# Nanobody mutations at a helix-and-strand site on ribosomal protein bS16

An asparagine sits among the lysines and isoleucines of a helix in the target, bacterial small ribosomal subunit protein bS16. A second helix and nearby strands complete the site. All structures and binding effects here are predicted, not measured, and may be mistaken.

Target: MVKIRLSRYGTKKRPFYKMVVADSRFSRNGRFIERIGYFNPIAKGKSEKLKLDLKRIKYWIDQGAQMSERTKKLIKSINKKEAIL

Starting nanobody: EVQLVESGGGLVQPGGSLRLSCAASGFFDFFIIDSWVRQAPGKGLEWVATIFQYGGDIDYVDSVKGRFTISRDNAKKSLYLQMNSLRAEDTAVYYCAAFYYLEGDGYYIKFYRGQGTLVTVSS

This is the structural model for those sequences.
Amino acid sequence: MVKIRLSRYGTKKRPFYKMVVADSRFSRNGRFIERIGYFNPIAKGKSEKLKLDLKRIKYWIDQGAQMSERTKKLIKSINKKEAIL
Amino acid sequence: EVQLVESGGGLVQPGGSLRLSCAASGFFDFFIIDSWVRQAPGKGLEWVATIFQYGGDIDYVDSVKGRFTISRDNAKKSLYLQMNSLRAEDTAVYYCAAFYYLEGDGYYIKFYRGQGTLVTVSS
């Protein structure tokens, strides 16, 4: 099963996440097929907090990839906040 | 250039129904996650509903659950909000909003909101 999920990078004090396409049998922070975005929870100012490659996300979803619940929750949270700014 | 155009607003009596539409045009021709938001007179924006394209993952603000239905037509590149059992407190300008990623703006997510369509619920 191919999944779109978050893979943690950085340190405990400075976390950084890649949004990746991976086989569900791979460890969460291990191998992946493609990086399709990132999330930097400590970004400030004009620095990007979230970047998504929407064309690649759509491609993989059309091929049957499933998005993890954590990834959906992150995207929903950002969408709700941005929609009302 | 991406353009979001809302339509379908109007004046209705309490208990009535309206169907709002949002059409996307220009380069942006698909959605992954889309929302409706609204602004009542003299108030800030309030999130109303969100839909993911791929899984029927749909959320509503509690005040509209069971009355409003968000849906999407991929062939028409359109987002809809069916509003039933309308109440005076639903009076607002309604906007559709979508995530957009501009390739040349690789530093952050761009977000687009249309011009809005007015819904007035009054006796």
């Amino acid at each position: 099963m191919v999944k779109i999920r978050l893979s943690r990078y950085g340190t405990k004090k400075r976390p950084f996440y890649k949004m990746v396409v991976a086989d569900s049998r791979f460890s969460r922070n291990g191998r992946f097929i493609e990086r399709i975005g990132y999330f930097n929870p400590i970004a400030k100012g004009k620095s990007e907090k979230l970047k998504l490659d929407l064309k690649r996300i759509k491609y993989w979803i059309d091929q049957g990839a499933q998005m993890s619940e954590r990834t959906k929750k992150l995207i929903k949270s950002i969408n709700k906040k941005e929609a009302i700014l | 250039e991406v353009q979001l155009v809302e339509s379908g607003g109007g004046l209705v009596q309490p208990g009535g129904s309206l169907r709002l539409s949002c059409a996307a045009s220009g380069f942006f021709d698909f959605f992954i996650i889309d929302s409706w938001v609204r602004q009542a007179p003299g108030k800030g924006l309030e999130w109303v509903a969100t839909i993911f394209q791929y899984g029927g993952d749909i959320d509503y603000v509690d005040s509209v659950k069971g009355r409003f239905t968000i849906s999407r037509d991929n062939a028409k590149k359109s987002l809809y909000l069916q509003m039933n059992s309308l109440r005076a407190e639903d009076t607002a300008v309604y906007y559709c909003a979508a995530f957009y990623y501009l390739e040349g703006d690789g530093y952050y997510i761009k977000f687009y909101r249309g011009q809005g369509t007015l819904v007035t619920v009054s006796s």

Numbering is sequential along each chain, and all mutations are in the binder. Initially, binder Ser35 hydrogen-bonds to that asparagine, target Asn79, while CDR2 aspartates pair with target Lys72, Lys76 and Lys80.

## Design 1

The combination p.Phe52Tyr/p.Phe99Leu/p.Tyr108Arg/p.Ile109Leu underperforms the starting design in silico. No reliable pose emerges. Shrinking binder Phe99, which lay against target Ile75, Ile78 and Asn79, may cost packing, but the cause is unresolved.

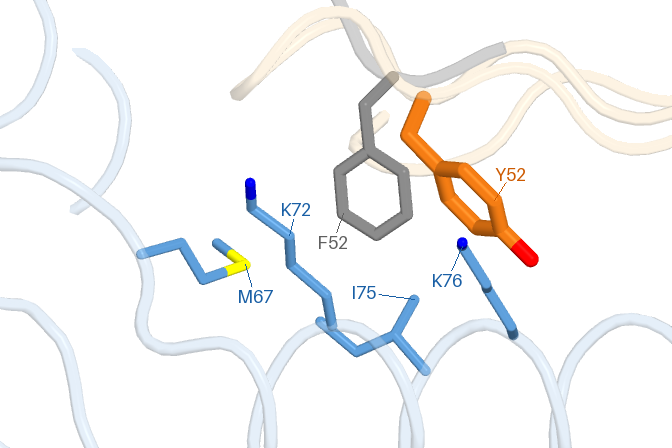
Mutation p.Phe52Tyr (old side chain gray, new orange) beside target Lys72, Ile75 and Lys76 (blue). Each close-up shows one of several predicted models, with close polar atoms joined by dashes; the text follows the consensus of the predictions, so the two can differ.

## Design 2

With p.Phe30Glu/p.Ile32Leu/p.Tyr54Phe/p.Phe111Leu, the design roughly ties the start, which is retained. Binder residue 54 trades target Lys72 for Ile57 and Lys58, and residue 32 trades Ile57 for Ile75. Binder positions 30 and 111 lose some packing.

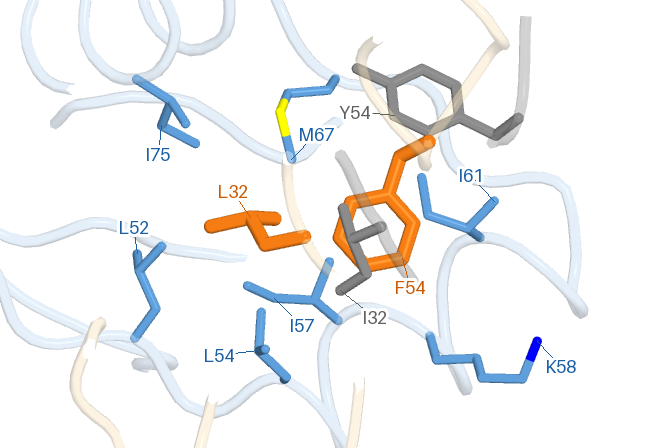
Mutations p.Ile32Leu/p.Tyr54Phe with target Leu54, Ile57, Ile61 and Ile75.

## Design 3

The subset p.Phe30Glu/p.Ile32Leu/p.Phe111Leu also comes out about level and is not kept. Binder Glu30 touches only target Lys58, and binder Leu111 no longer reaches Asn79, suggesting that neither original ring is essential.

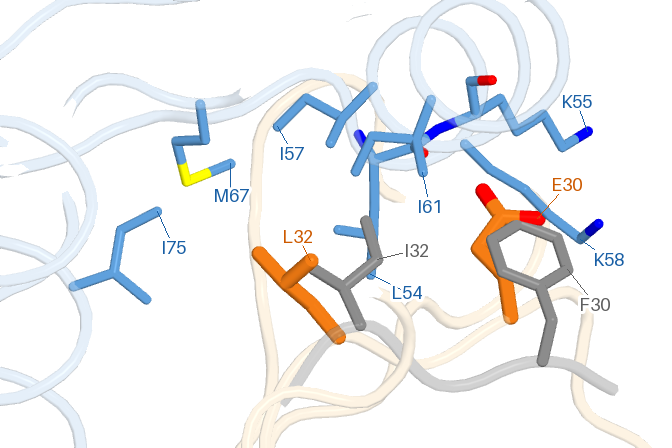
Mutations p.Phe30Glu/p.Ile32Leu with target Leu54, Lys58 and Ile75.

## Design 4

The set p.Phe52Tyr/p.Phe99Trp/p.Tyr101Asn outperforms the start in silico and is carried forward. In CDR3, Trp99 reaches target Leu50, Leu52 and Leu54 and hydrogen-bonds to Asn79, which a phenylalanine ring cannot do. Binder Asn101 adds bonds to the backbone of target Leu52 and Leu54, while binder Tyr52 keeps only the Lys76 contact. Binder Thr50 also gains a bond to Asn79. The new hydrogen bonds plausibly share the credit.

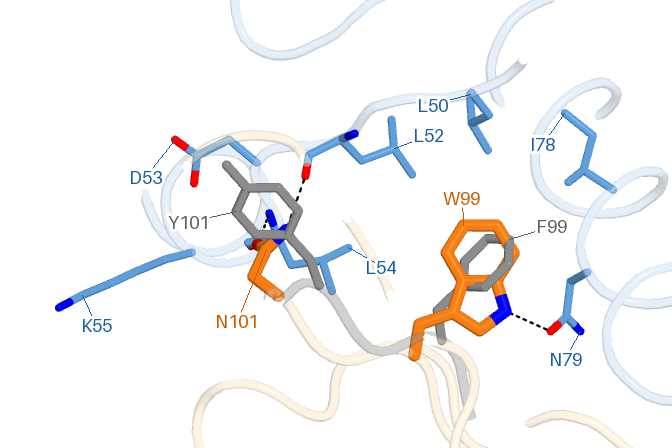
Mutations p.Phe99Trp/p.Tyr101Asn with target Leu52, Leu54 and Asn79.

## Design 5

Adding p.Gln53Ile/p.Tyr54Phe/p.Ile109Leu makes little difference, so design 4 stays. Binder Ile53 gains target Ile57, and Phe54 shifts from target Ile61 toward Lys72, Ile75 and Lys76. Binder Leu109 and Trp99 lose target Leu50, perhaps offsetting those gains.

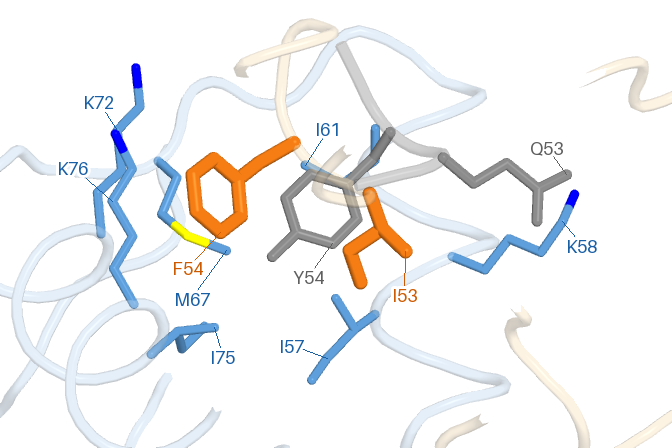
Mutations p.Gln53Ile/p.Tyr54Phe with target Ile57, Met67 and Ile75.

## Design 6

By the score, p.Tyr54Arg/p.Asn101Ser/p.Phe111Arg is inferior to design 4. Binder Arg54 bonds to the target Ala65 backbone and Arg111 pairs with target Glu82. However, the shorter Ser101 loses asparagine's backbone bonds, which may outweigh these additions.

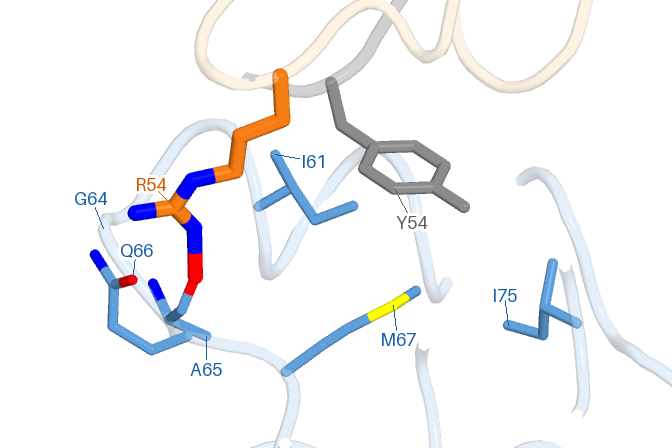
Mutation p.Tyr54Arg with target Ile61, Ala65 and Met67.

## Design 7

The set p.Phe30Tyr/p.Tyr52Met/p.Asp59Arg greatly underperforms design 4 in silico. Its placement is uncertain. Binder Asp59 had paired with target Lys80, so reversing its charge may introduce repulsion.

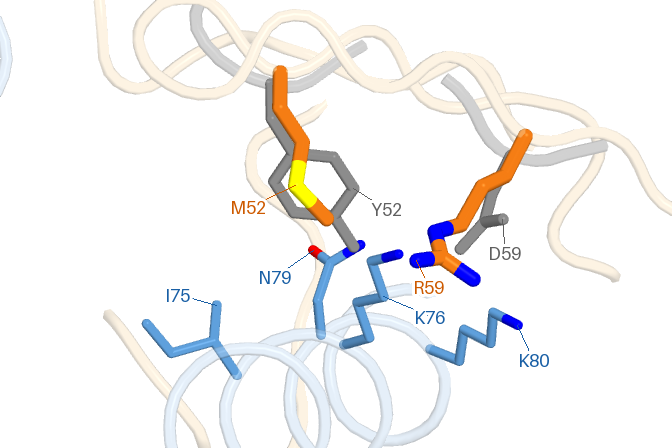
Mutations p.Tyr52Met/p.Asp59Arg, laid onto the earlier pose, with target Lys76 and Lys80.

## Design 8

Carrying p.Tyr54Phe/p.Tyr107Gln/p.Tyr108Thr, this design is superior to design 4 by the score and becomes the best design so far. Binder Phe54 adds target Lys72 and Ile75 to its Ile61 and Met67 contacts, a largely nonpolar setting suited to a plain ring. Binder Gln107 covers less strand surface but keeps its backbone bond to target Leu52. Binder Thr108 preserves a hydrogen bond to target Lys51, which gains a salt bridge from binder Asp105. No single mutation can be credited.

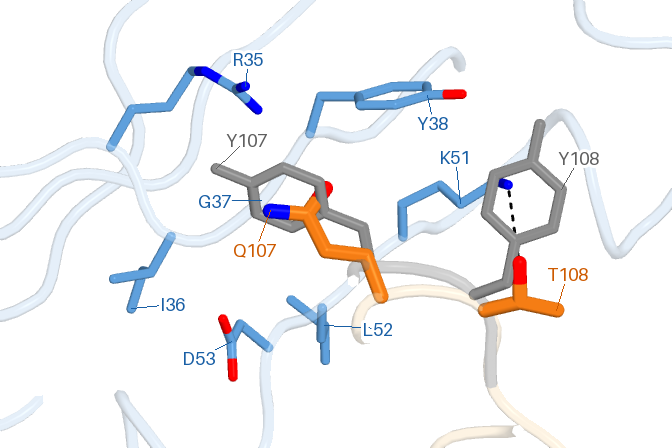
Mutations p.Tyr107Gln/p.Tyr108Thr with target Lys51, Leu52 and Asp53.

## Design 9

In silico, p.Gln53Glu/p.Phe54Gln/p.Trp99His underperforms design 8 by a wide margin. It has no dependable pose. Binder Phe54 and Trp99 had covered target leucines and isoleucines, which smaller, more polar side chains probably suit less well.

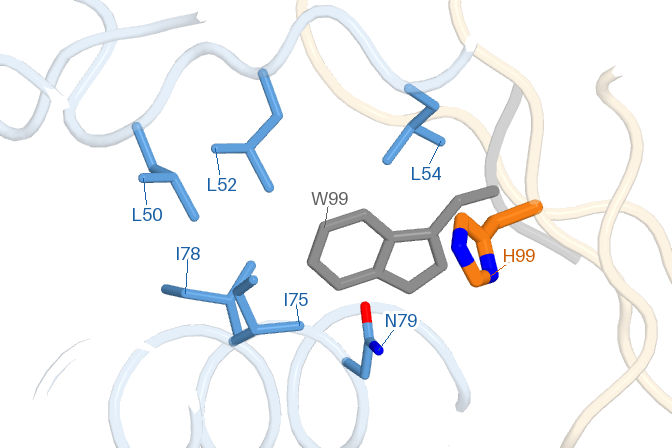
Mutation p.Trp99His with target Leu52, Ile78 and Asn79.

## Design 10

The combination p.Phe28Thr/p.Tyr100Ala/p.Thr108Arg is on a par with design 8 and is not adopted. Binder positions 28 and 100 have little or no target contact either way. Target Lys51 loses its bonds to binder residues 105 and 108, suggesting these are dispensable.

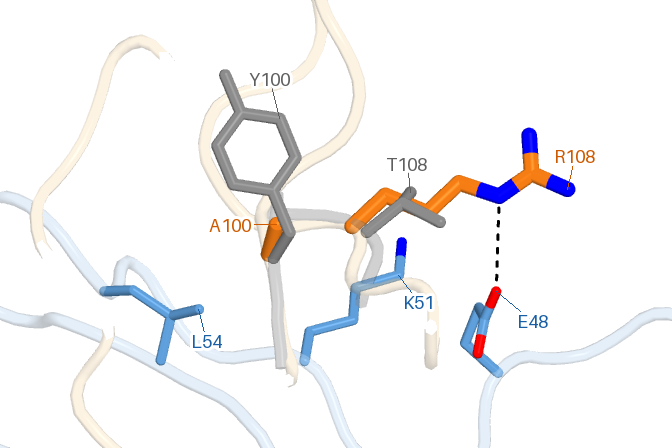
Mutations p.Tyr100Ala/p.Thr108Arg with target Glu48, Lys51 and Leu54.

## Design 11

With p.Phe30Glu/p.Ile32Leu/p.Gln107Leu/p.Phe111Leu, the nanobody outperforms design 8 in silico and replaces it. Binder Leu107 keeps the backbone bond and gains target Tyr38, a suitable partner for a nonpolar side chain. Binder residues 30 and 32 keep their partners, Leu111 moves from target Glu82 to Ala83, and Trp99 leaves the target leucines for Glu82. The other three mutations were neutral together in design 3, which points toward Leu107, although the background differs.

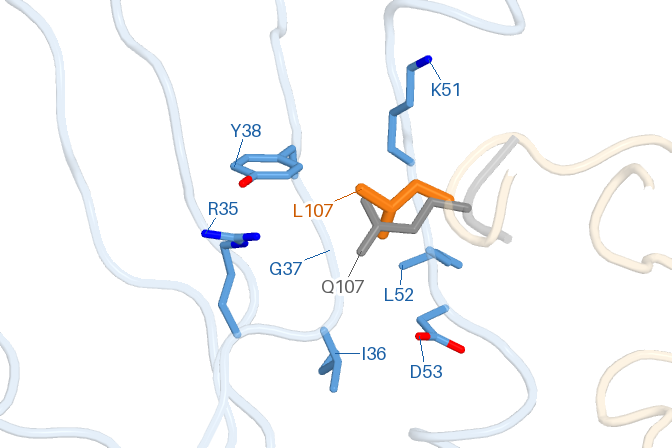
Mutation p.Gln107Leu with target Tyr38, Lys51 and Asp53.

## Design 12

The set p.Gly55Leu/p.Gly106Pro/p.Ile109Leu is far inferior to design 11 by the score. Binder Leu55 gains target Met67 and Lys72, but binder Ile33 loses Ile75 and Asn79. Contacts at 106 and 109 persist. Replacing flexible glycines may strain the loops.

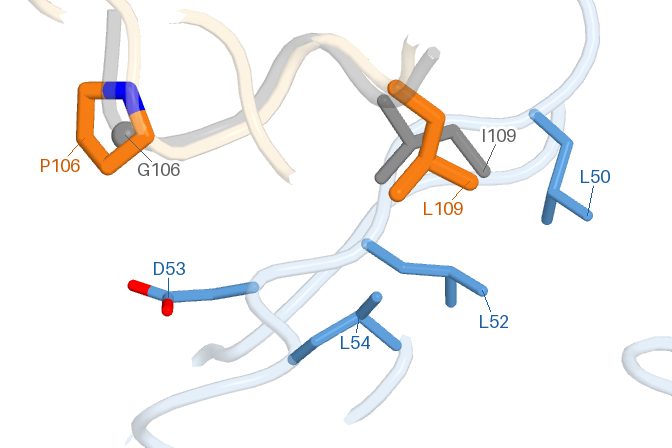
Mutations p.Gly106Pro/p.Ile109Leu with target Leu52, Asp53 and Leu54.

## Design 13

Introducing p.Ile33Ser/p.Thr108Arg/p.Leu111Tyr yields a nanobody that underperforms design 11 in silico. Binder Ser33 and Tyr111 both hydrogen-bond to target Asn79, but binder Ser35 stops doing so, and position 33 loses target Ile75. The new polar contacts apparently fail to compensate.

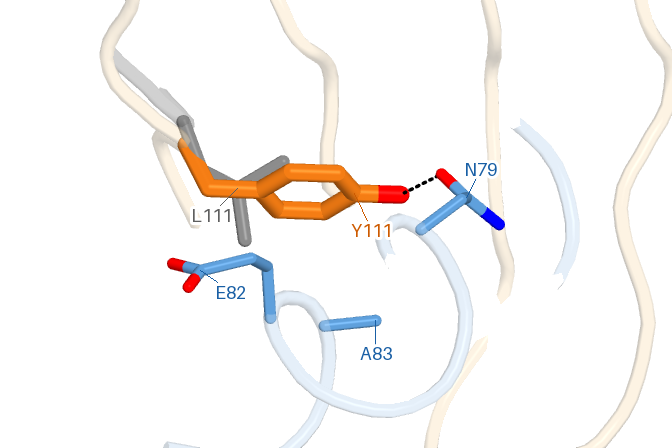
Mutation p.Leu111Tyr with target Asn79, Glu82 and Ala83.

## Design 14

Against design 11, p.Asp57Ser/p.Trp99Arg/p.Leu107Phe/p.Thr108Arg is inferior by the score. Binder Arg99 and Arg108 pair with target Glu82 and Glu48, respectively, and Phe107 extends over target Ile36 and Gly37. Losing the tryptophan ring and Asp57's salt bridges to target Lys72 and Lys76 may cost more.

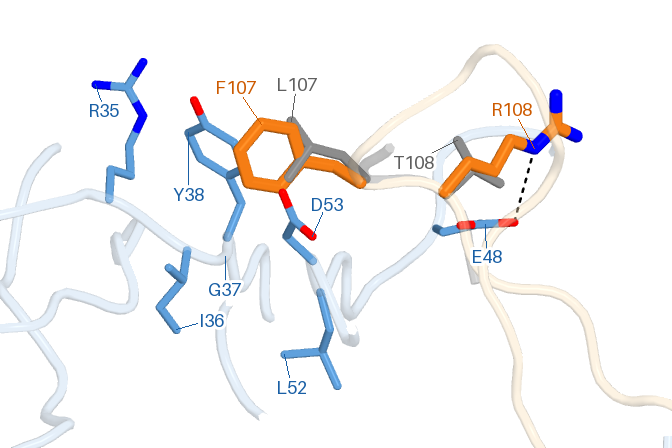
Mutations p.Leu107Phe/p.Thr108Arg with target Ile36, Tyr38 and Glu48.

## Design 15

The combination p.Thr50Arg/p.Tyr52Phe/p.Asp57Gly sharply underperforms design 11 in silico. The complex cannot be modelled reliably. Likely liabilities are the loss of hydroxyls that bonded to target Asn79 and a more positive CDR2 facing the target lysines.

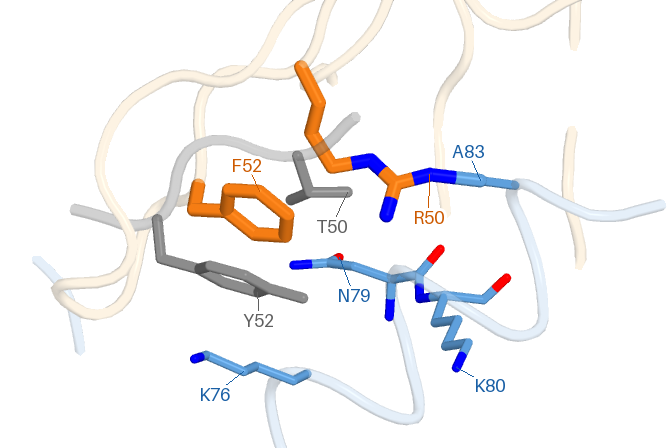
Mutations p.Thr50Arg/p.Tyr52Phe with target Lys76, Asn79 and Lys80.

## Design 16

By the score, p.Ser35Thr/p.Asp57Gln/p.Thr108Trp is far inferior to design 11. Without a trustworthy pose, the new contacts are unknown. Neutral Gln57 cannot retain the salt bridges, and the other mutations may disturb bonds to target Asn79 and Lys51.

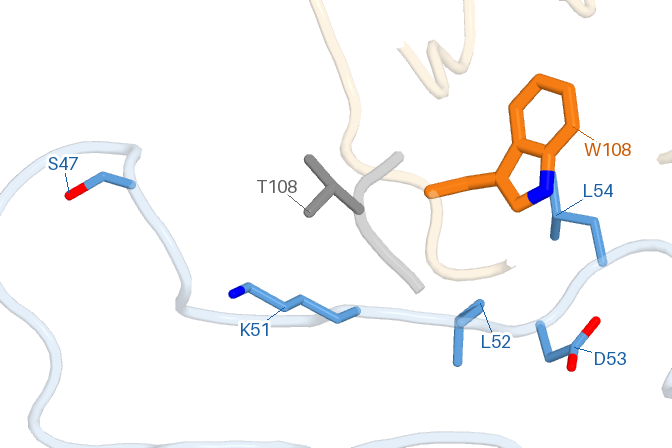
Mutation p.Thr108Trp with target Ser47, Lys51 and Leu52.

## Design 17

With p.Tyr52Trp/p.Gly106Tyr/p.Leu107Thr, the nanobody greatly underperforms design 11 in silico. Binder Trp52 touches more of the helix, but positions 52 and 35 lose their bonds to target Asn79. Binder Thr107 gives up target Tyr38 and Asp53. These losses, or the glycine replacement, could be responsible.

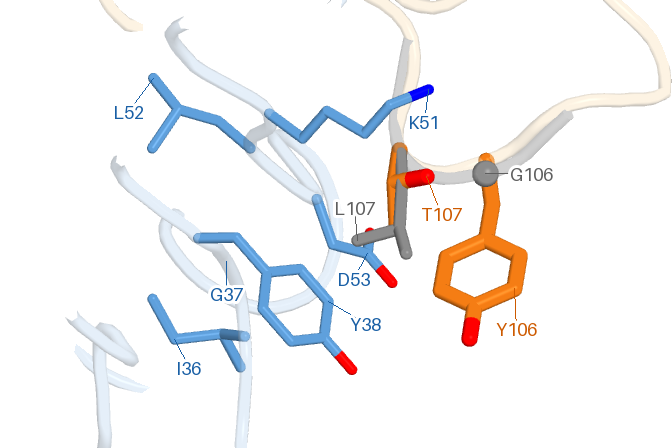
Mutations p.Gly106Tyr/p.Leu107Thr with target Tyr38, Lys51 and Asp53.

## Design 18

The set p.Phe54Tyr/p.Trp99Arg/p.Thr108Arg is inferior to design 11 by the score. The arginines again pair with target Glu82 and Glu48, while binder Tyr54 exchanges target Lys72 and Ile75 for Ile57. Binder Ile33 also loses Ile75, so poorer nonpolar packing may contribute.

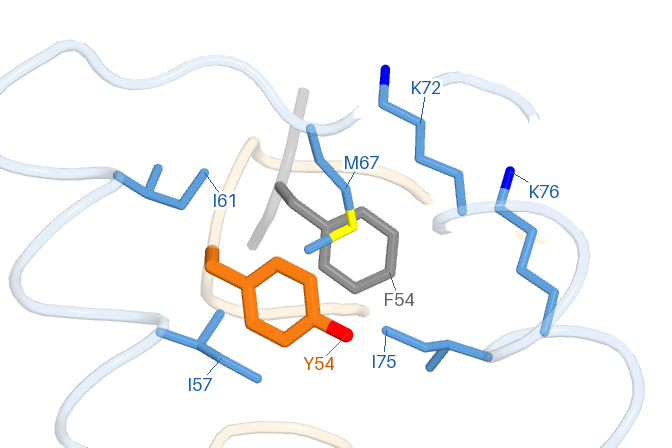
Mutation p.Phe54Tyr with target Ile57, Ile61, Met67 and Ile75.

## Design 19

In silico, p.Leu32Ile/p.Asp59Arg/p.Gly106Thr heavily underperforms design 11. No convincing pose is found. Earlier designs tolerate binder Ile32, so the charge reversal opposite target Lys80 and the lost glycine are likelier causes.

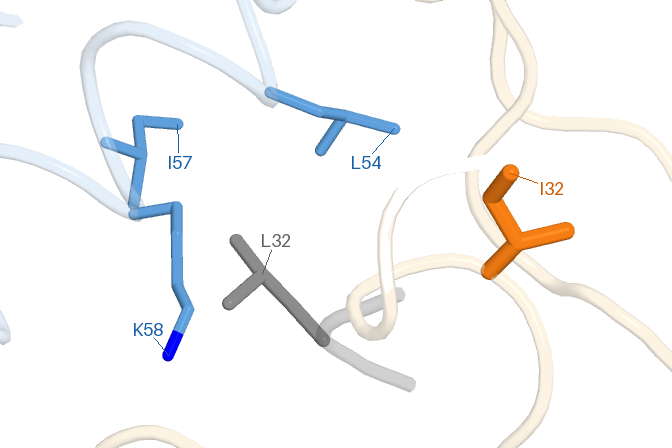
Mutation p.Leu32Ile with target Leu54, Ile57 and Lys58.

## What the predictions favor

Design 11, which builds on designs 4 and 8, is the overall best. It is far superior to the start by the score, and its interface is confidently predicted.

Sequence: EVQLVESGGGLVQPGGSLRLSCAASGFFDEFLIDSWVRQAPGKGLEWVATIYQFGGDIDYVDSVKGRFTISRDNAKKSLYLQMNSLRAEDTAVYYCAAWYNLEGDGLTIKLYRGQGTLVTVSS

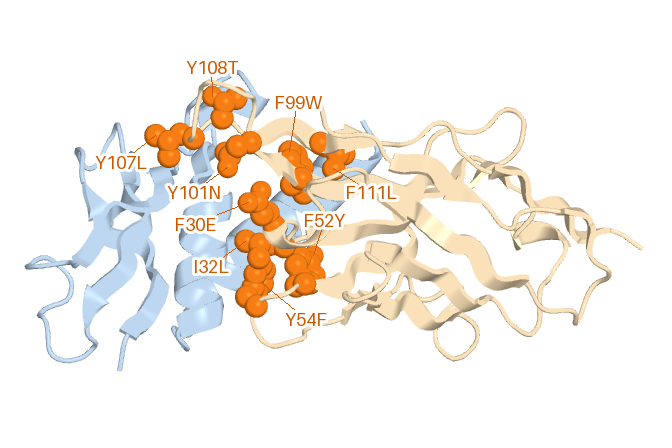
The final complex, with the target pale blue, the binder pale orange and side chains that differ from the start as orange spheres.

The predictions favor surrounding target Asn79 with neutral hydrogen-bonding groups: binder Ser35, Thr50, Tyr52 and Trp99. Target Lys72, Lys76 and Lys80 suit aspartates at binder positions 57 and 59. Nonpolar binder Leu32, Ile33 and Phe54 cover the patch around target Ile57, Ile61, Met67 and Ile75, while the framework meets Ala83 and Ile84.

Along the strands, the favored CDR3 uses Asn101 and the backbone of residue 107 to bond to the target backbone, with nonpolar Leu107 against target Tyr38 and Ile109 against target Leu52 and Leu54.

The predictions disfavor designs that replace either CDR2 aspartate, Trp99 or Gly106, even when they add packing or salt bridges elsewhere. Because mutations always come in groups here, these single-position preferences remain inferences.